Target, the crossover junction endodeoxyribonuclease RusA from a Candidatus Competibacteraceae bacterium: MSVINLQTAWPPSVNHYWRRTNKTWLAISDKGKAFRQRVAADALAAGVRGVGSEPFRIAITAHPPDRRRRDLDNLLKALLDALQHAGLYEDDTQAESILIERGAVVQGGAVAVNITTC

Starting design, a 92-residue minibinder: REPGLTLELRDRFERDSDDEVRRKVRAVRAAKSRAAGRAVMGGRPVAPEIEDPVPGRVISLAITLDIRGRYDLDEVLRALSAVASVLRAALQ

Structure prediction before any mutation:
């Protein structure tokens, strides 16, 4: 059983993570690239090792930037993509369980991520 | 156990009275059938499992989809979010 703990920035919304390149294709936006870079830097700084291809559970504490209403599940696609890109797992389909919980407001927002292998 | 993905959304209702919390729990339980009807993947209805929330000021909305075979995580999360949206509205 492996455990990863990581804190990183508030993810961009899925609508801002991808951009249209033409009628049928999406590519990562500049905001998405910046978020991937931030997550990779945070993972490196935390000294985390990926779980390889093992099934995992992920628990997220989302610290919103303000008290405005936010559907927290909208964070998941960007966050899961960036975590995969940072090498924490090989494929986000390895996830068996996703927990997301609203935490206290933090200026600028943040997320705390815990990944545990099954 | 067959492959599945569980999405759990957890919220806290520390400022609510005991009666308000109980009302929220009952409202979520009452909304399960309508919420389950929102689950669609590839234009087809799917049947999620929705757990009854545990009574208390921390209320979890836990939804599981059986995702046998190939799946697009974006489609699965969209279906789970649609179910969650109905359940979340019951929390008011």
């Amino acid at each position: 059983m492996s455990v990863i703990n990581l804190q990183t920035a508030w993810p961009p919304s899925v609508n801002h993570y991808w951009r249209r390149t033409n009628k049928t294709w999406l590519a990562i936006s500049d905001k998405g690239k910046a978020f991937r870079q931030r997550v990779a830097a945070d993972a490196l700084a935390a000294g985390v090792r990926g779980v390889g291809s093992e099934p995992f559970r992920i628990a997220i504490t989302a610290h919103p930037p303000d008290r405005r209403r936010r559907d927290l599940d909208n964070l998941l696609k960007a966050l899961l993509d960036a975590l995969q890109h940072a090498g924490l797992y090989e494929d986000d389909t390895q996830a068996e369980s996703i927990l997301i919980e609203r935490g206290a407001v933090v200026q600028g927002g943040a997320v705390a991520v815990n990944i545990t292998t099954c | 156990r067959e492959p599945g993905l569980t999405l759990e959304l957890r919220d806290r209702f520390e400022r609510d009275s005991d009666d308000e919390v109980r009302r929220k729990v009952r409202a979520v339980r009452a909304a399960k059938s309508r919420a389950a009807g929102r689950a669609v993947m590839g234009g087809r209805p799917v049947a999620p499992e929705i757990e009854d929330p545990v009574p208390g000021r921390v209320i979890s909305l836990a939804i599981t989809l059986d995702i046998r075979g190939r799946y697009d995580l974006d489609e699965v999360l969209r279906a789970l979010s649609a179910v969650a949206s109905v359940l979340r509205a019951a929390l008011q």

The binder's first strand pairs with the target strand running from Ser97 to Arg102. Its second helix faces the target's charged Asp71, Asp73, Lys77 and Asp92. All structures and binding outcomes here are computed, and none is confirmed by measurement. Each trial changes the incumbent, the best binder so far.

## Trial 1

Problem: In the first strand, Leu9 contacts target Asp73 and Ile100. Arg10 touches target Leu99, forms a salt bridge with Glu101 and shares backbone hydrogen bonds with Ile100 and Arg102. Would Leu9Asp with Arg10Val disrupt binding?

Solution: Yes, predicted binding falls sharply, and no reliable complex emerges. Placing an acid near target Asp73 while removing a salt bridge is plausibly costly, though neither change is isolated.

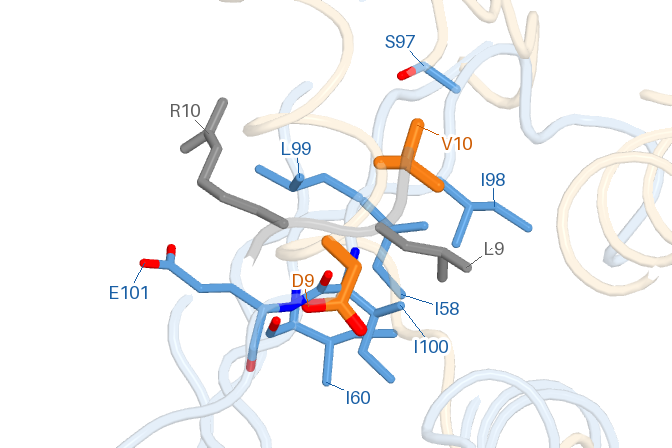
Leu9Asp and Arg10Val overlaid on the earlier pose, with old side chains gray, new ones orange and target residues, including Ile100 and Glu101, blue. Each close-up shows one of several predicted models, with close polar atoms joined by dashes; the description keeps to bonds found in a majority of the models.

## Trial 2

Problem: On the same strand, Leu5 rests against target Ala95, Glu96 and Ile98, and Leu7 also meets that isoleucine. Is Leu5Arg with Leu7Val bad news for binding?

Solution: Yes, modelled binding suffers greatly, leaving the binder's placement uncertain. Together, the added charge and shorter side chain probably spoil hydrophobic packing.

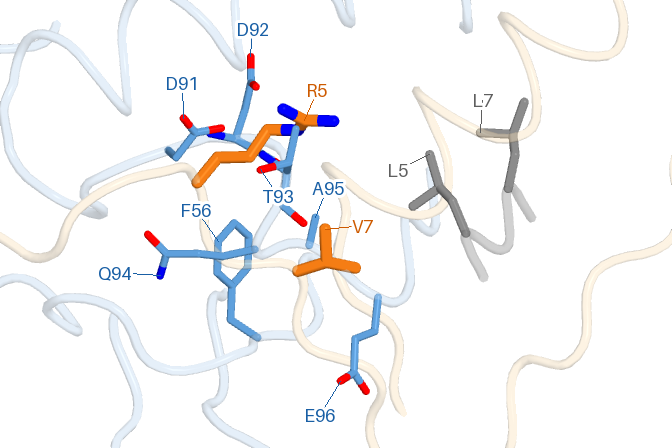
Leu5Arg and Leu7Val overlaid near target Phe56, Ala95 and Glu96.

## Trial 3

Problem: The binder's loop residue Tyr71 lies against target Thr93 and hydrogen-bonds to its backbone. Is Tyr71Glu likely to be harmful?

Solution: No, it is predicted to help, and it joins the incumbent. Glu71 only grazes target Thr93, so the contacts do not explain the gain.

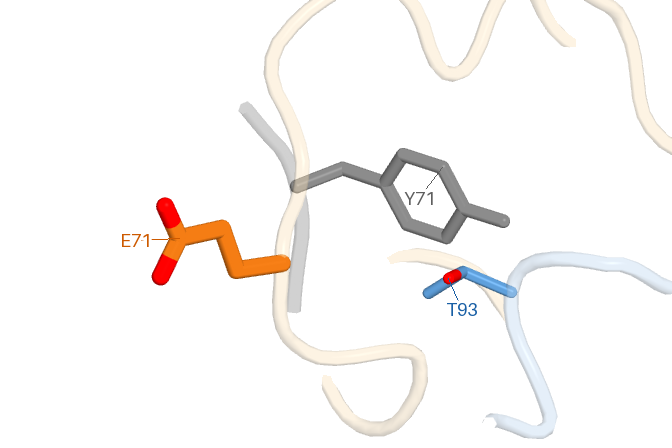
Tyr71Glu beside target Thr93.

## Trial 4

Problem: Thr6, in the first strand, shares backbone hydrogen bonds with target Glu96 and Ile98. Would Thr6Glu disrupt binding?

Solution: Yes, the prediction is far worse, with no dependable pose. Threonine's beta-branched side chain favors an extended backbone, so replacing it may loosen the strand pairing.

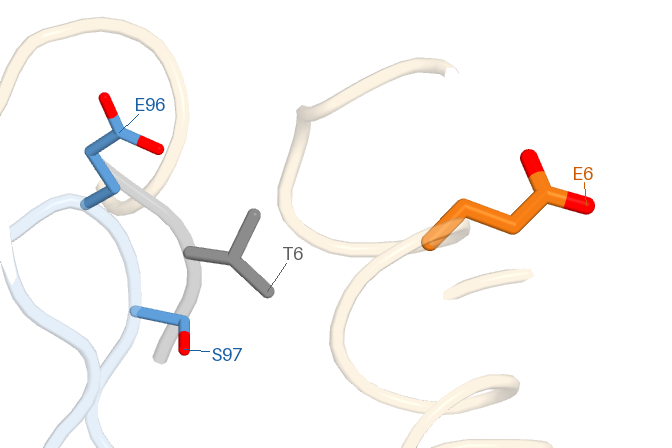
Thr6Glu overlaid near target Glu96 and Ser97.

## Trial 5

Problem: Binder Thr6 still pairs with target Glu96 and Ile98. Is Thr6Gln bad news for binding?

Solution: Yes, computed binding drops steeply, again without a reliable pose. Glutamine is neutral, which suggests that losing threonine's shape matters beyond any added charge.

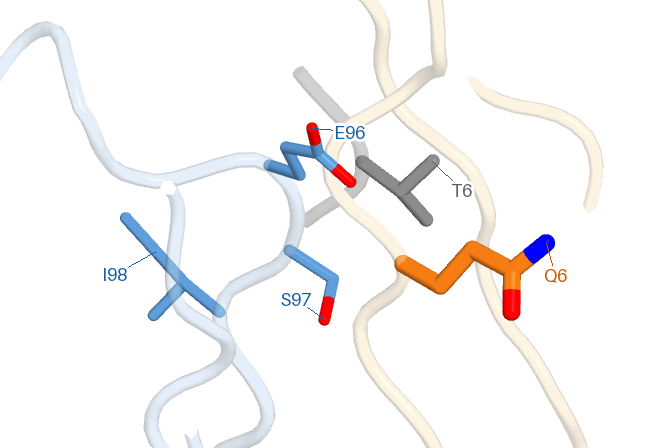
Thr6Gln overlaid near target Glu96, Ser97 and Ile98.

## Trial 6

Problem: First-strand Glu8 touches target Leu99 and pairs with the backbone of Ile98 and Ile100. Ala62, in the binder's second strand, has no stable target contact. Is Glu8Ile with Ala62Val likely to be harmful?

Solution: No, predicted binding improves, and both changes are carried forward. Ile8 keeps the same contacts, and binder Arg1 now reaches target Glu96. Hydrophobic, strand-favoring isoleucine plausibly suits target Leu99, but Val62 may also contribute.

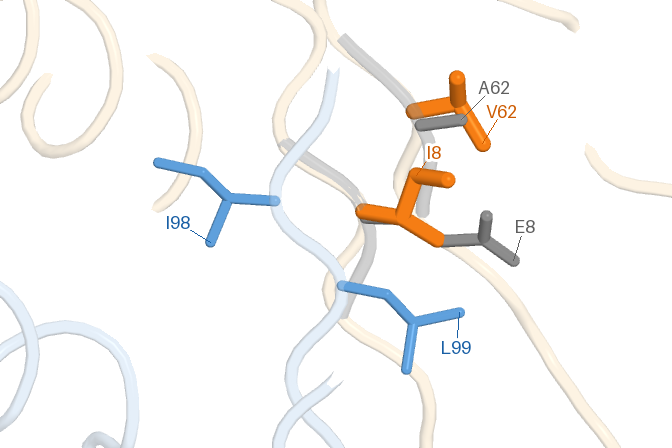
Glu8Ile and Ala62Val, with target Ile98 and Leu99.

## Trial 7

Problem: Binder loop residue Ala47 makes no lasting target contact, while second-helix Asp74 now only brushes target Lys77. Would Ala47Pro with Asp74Ser disrupt binding?

Solution: Yes, modelled binding weakens. Ser74 still brushes target Lys77, and binder Leu77 meets target Leu76, but binder Arg1 and Leu73 lose target Glu96 and Thr93, respectively. Removing an acid near lysine may contribute.

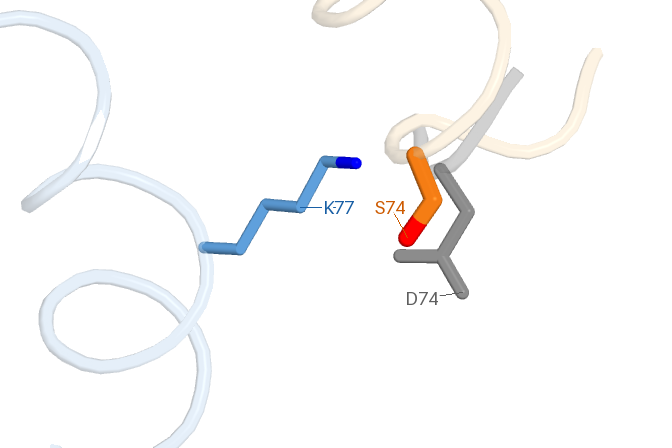
Asp74Ser beside target Lys77.

## Trial 8

Problem: Arg15 and Asp52 sit in binder loops without persistent target contacts. Is Arg15Pro with Asp52Glu bad news for binding?

Solution: No, the prediction is about the same, and the incumbent stays. The pose shifts: binder Asp11 meets target Leu72, and binder Glu14 forms a salt bridge with target Arg67. Lost contacts at target Thr93, Glu96 and Ser97 may offset such gains.

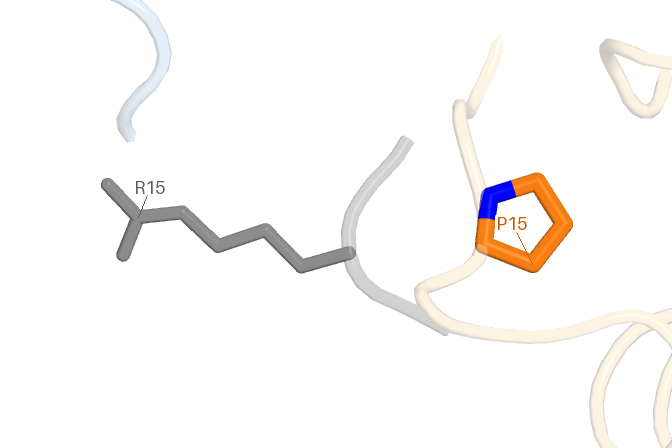
Arg15Pro, with no target residue close enough to draw.

## Trial 9

Problem: Binder loop residue Pro53 has no regular target partner, and Asp74 grazes target Lys77. Is Pro53Ser with Asp74Ser likely to be harmful?

Solution: Yes, it is predicted to be very harmful. Ser74 hydrogen-bonds to target Lys77, but contacts with target Thr93, Glu96 and Ser97 are lost. A neutral hydrogen bond may not replace the charge, and losing proline may loosen the loop.

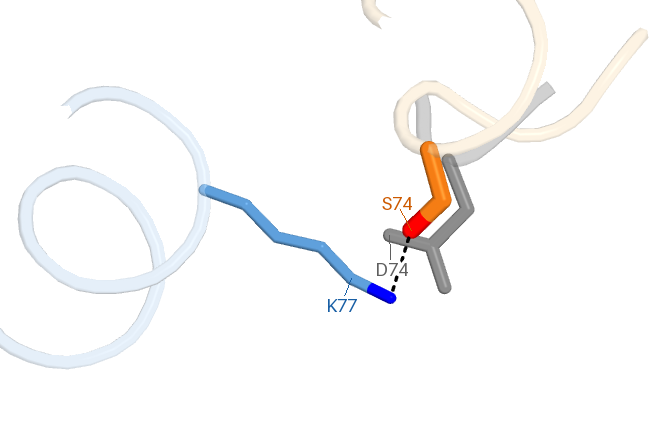
Asp74Ser with target Lys77.

## Trial 10

Problem: Neither Met41 nor Asp52, both in binder loops, consistently touches the target. Would Met41Leu with Asp52Glu disrupt binding?

Solution: Yes, computed binding is far worse. Binder Thr6 loses its packing against target Ser97, as does binder Leu73 against target Thr93. Neither new side chain engages the target, so the cause is unclear.

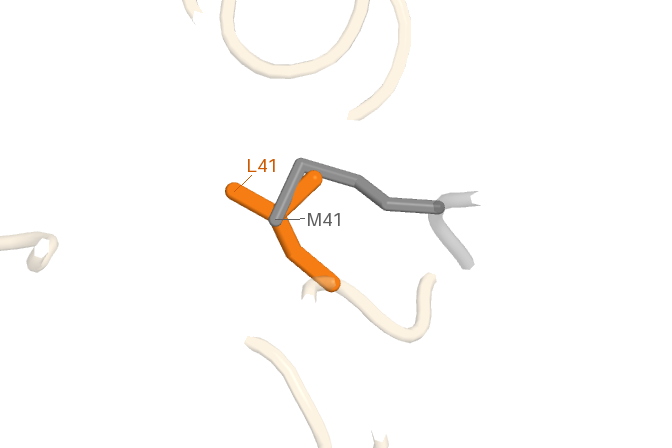
Met41Leu, with no target residue close enough to draw.

## Trial 11

Problem: In a binder loop, Glu71 lightly touches target Asp91 and Thr93, while its neighbor Asp72 skims target Asp92 and Thr93. Is Glu71Tyr with Asp72Ser bad news for binding?

Solution: Yes, predicted binding suffers. Neither new residue holds a target contact, and binder Leu73 loses target Thr93. This loop may help position the second helix.

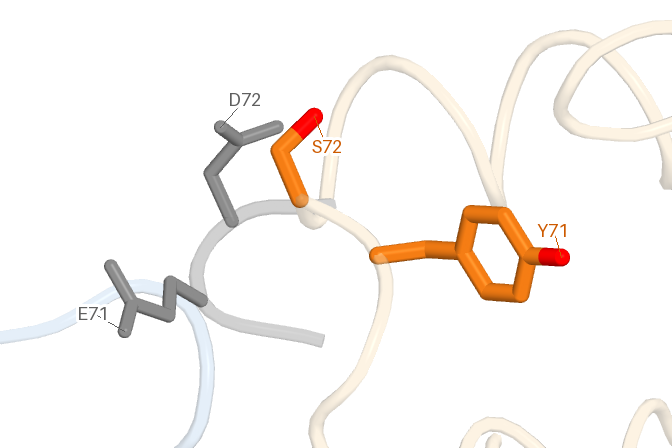
Glu71Tyr and Asp72Ser, with no target residue close enough to draw.

## Trial 12

Problem: Binder Asp74 sits just within reach of target Lys77. Is Asp74Ser alone likely to be harmful?

Solution: Yes, the predicted loss is large, and the binder has no reliable placement. The aspartate may offset repulsion between binder Arg78 and target Lys77, which would fit all three variants carrying this change.

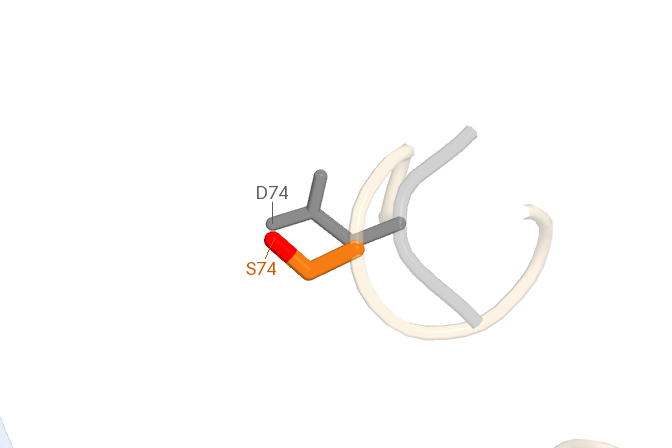
Asp74Ser, with no target residue close enough to draw.

## Trial 13

Problem: Binder loop residue Arg68 makes no sustained target contact. Would Arg68Pro disrupt binding?

Solution: Yes, modelled binding declines. Pro68 gains no partner, while binder Arg1 and Leu73 lose target Glu96 and Thr93, respectively. Proline's restricted backbone may reshape the loop.

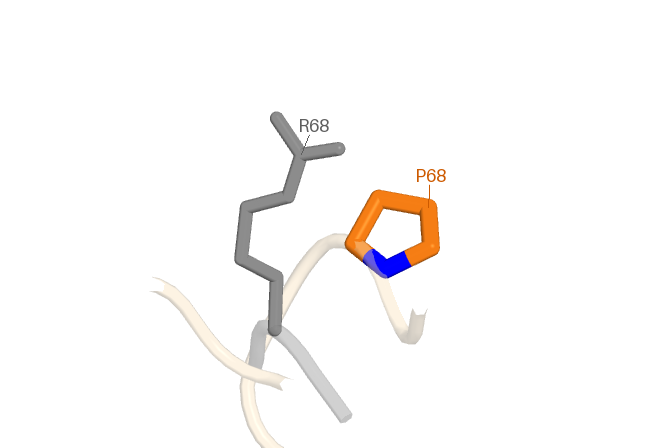
Arg68Pro, with no target residue close enough to draw.

## Trial 14

Problem: Glu2, in the binder's opening loop, grazes target Glu96, and first-strand Leu9 rests on target Asp73 and Ile100. Is Glu2Pro with Leu9His bad news for binding?

Solution: Yes, predicted binding suffers badly, despite added contacts with target Glu101 and Leu76. Pro2 has no stable contact, and His9 keeps only target Ile100. Polar histidine may fit poorly here, though the proline could share the blame.

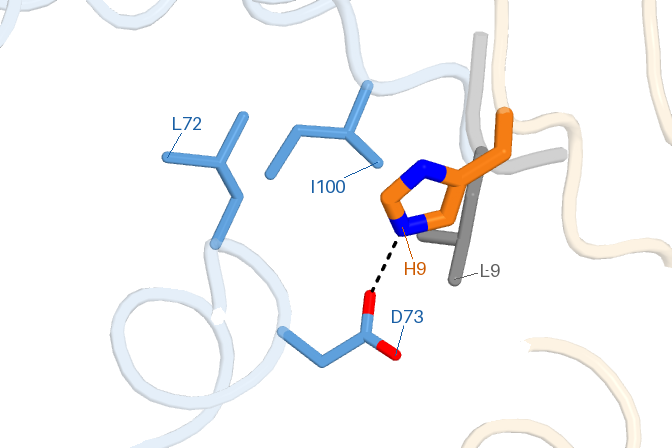
Leu9His among target Leu72, Asp73 and Ile100.

## Trial 15

Problem: First-strand Thr6 pairs with target Glu96 and Ile98 and touches Ser97, while binder Leu7 lies against target Ile98. Is Thr6Asp with Leu7Met likely to be harmful?

Solution: Yes, the computed harm is large, with no trustworthy pose. Aspartate is a poor strand former, consistent with the other Thr6 replacements, but flexible methionine may also weaken packing.

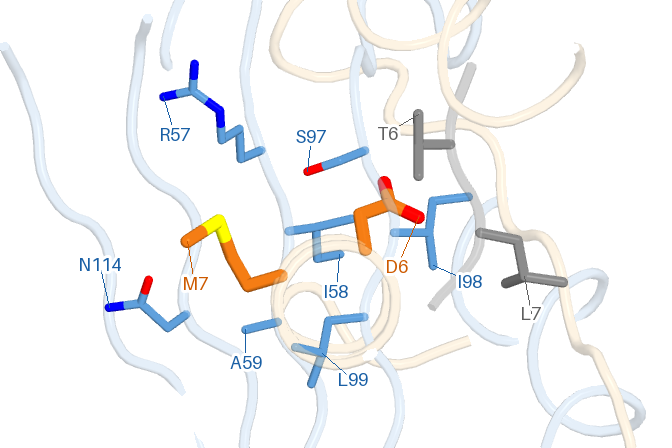
Thr6Asp and Leu7Met overlaid near target Ser97, Ile98 and Leu99.

## Trial 16

Problem: In the binder's loops, Arg15 lacks a stable partner and Glu71 skims target Asp91 and Thr93. Would Arg15Pro with Glu71Phe disrupt binding?

Solution: No, predicted binding looks undisturbed, and the incumbent stays. Phe71 settles against target Thr93 as binder Leu73 loses it. Contacts with target Leu72 and Arg67 appear, as in the other Arg15Pro variant, so gains and losses may cancel.

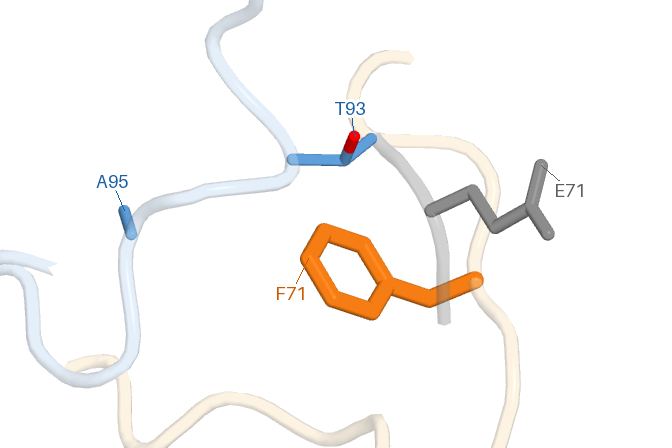
Glu71Phe beside target Thr93 and Ala95.

## What the target wants

The best design carries Glu8Ile, Ala62Val and Tyr71Glu, and is predicted to bind far better than the start, with a confidently modelled interface.

Final design: REPGLTLILRDRFERDSDDEVRRKVRAVRAAKSRAAGRAVMGGRPVAPEIEDPVPGRVISLVITLDIRGREDLDEVLRALSAVASVLRAALQ

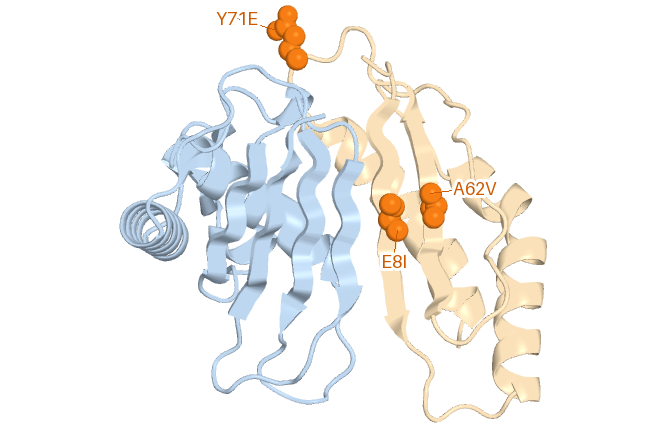
The final complex, with the target pale blue, the binder pale orange and changed side chains as orange spheres.

The predictions favor a binder strand paired with the target backbone from Glu96 to Ile100. That binder strand carries leucines at 5, 7 and 9 for hydrophobic packing, beta-branched Thr6 and Ile8, and long-reaching Arg10. At its ends, binder Arg1, Asp11 and Arg12 form salt bridges with target Glu96, Arg102 and Glu101, respectively.

On the binder's second helix, Leu73 meets target Asp92 and Thr93, while polar Ser81 and basic Arg88 engage the acidic patch of target Asp71 and Asp73, though no trial changes those three binder residues. The predictions favor keeping an acid at binder position 74, and glutamate over tyrosine at 71.

They argue against Glu or Gln at binder position 6, Ser at 74 and Pro at 68. On the less certain evidence of paired changes, they also discourage charged or polar replacements for Leu5 and Leu9. Even loops without lasting target contacts deserve care, since changing them can sharply weaken predicted binding.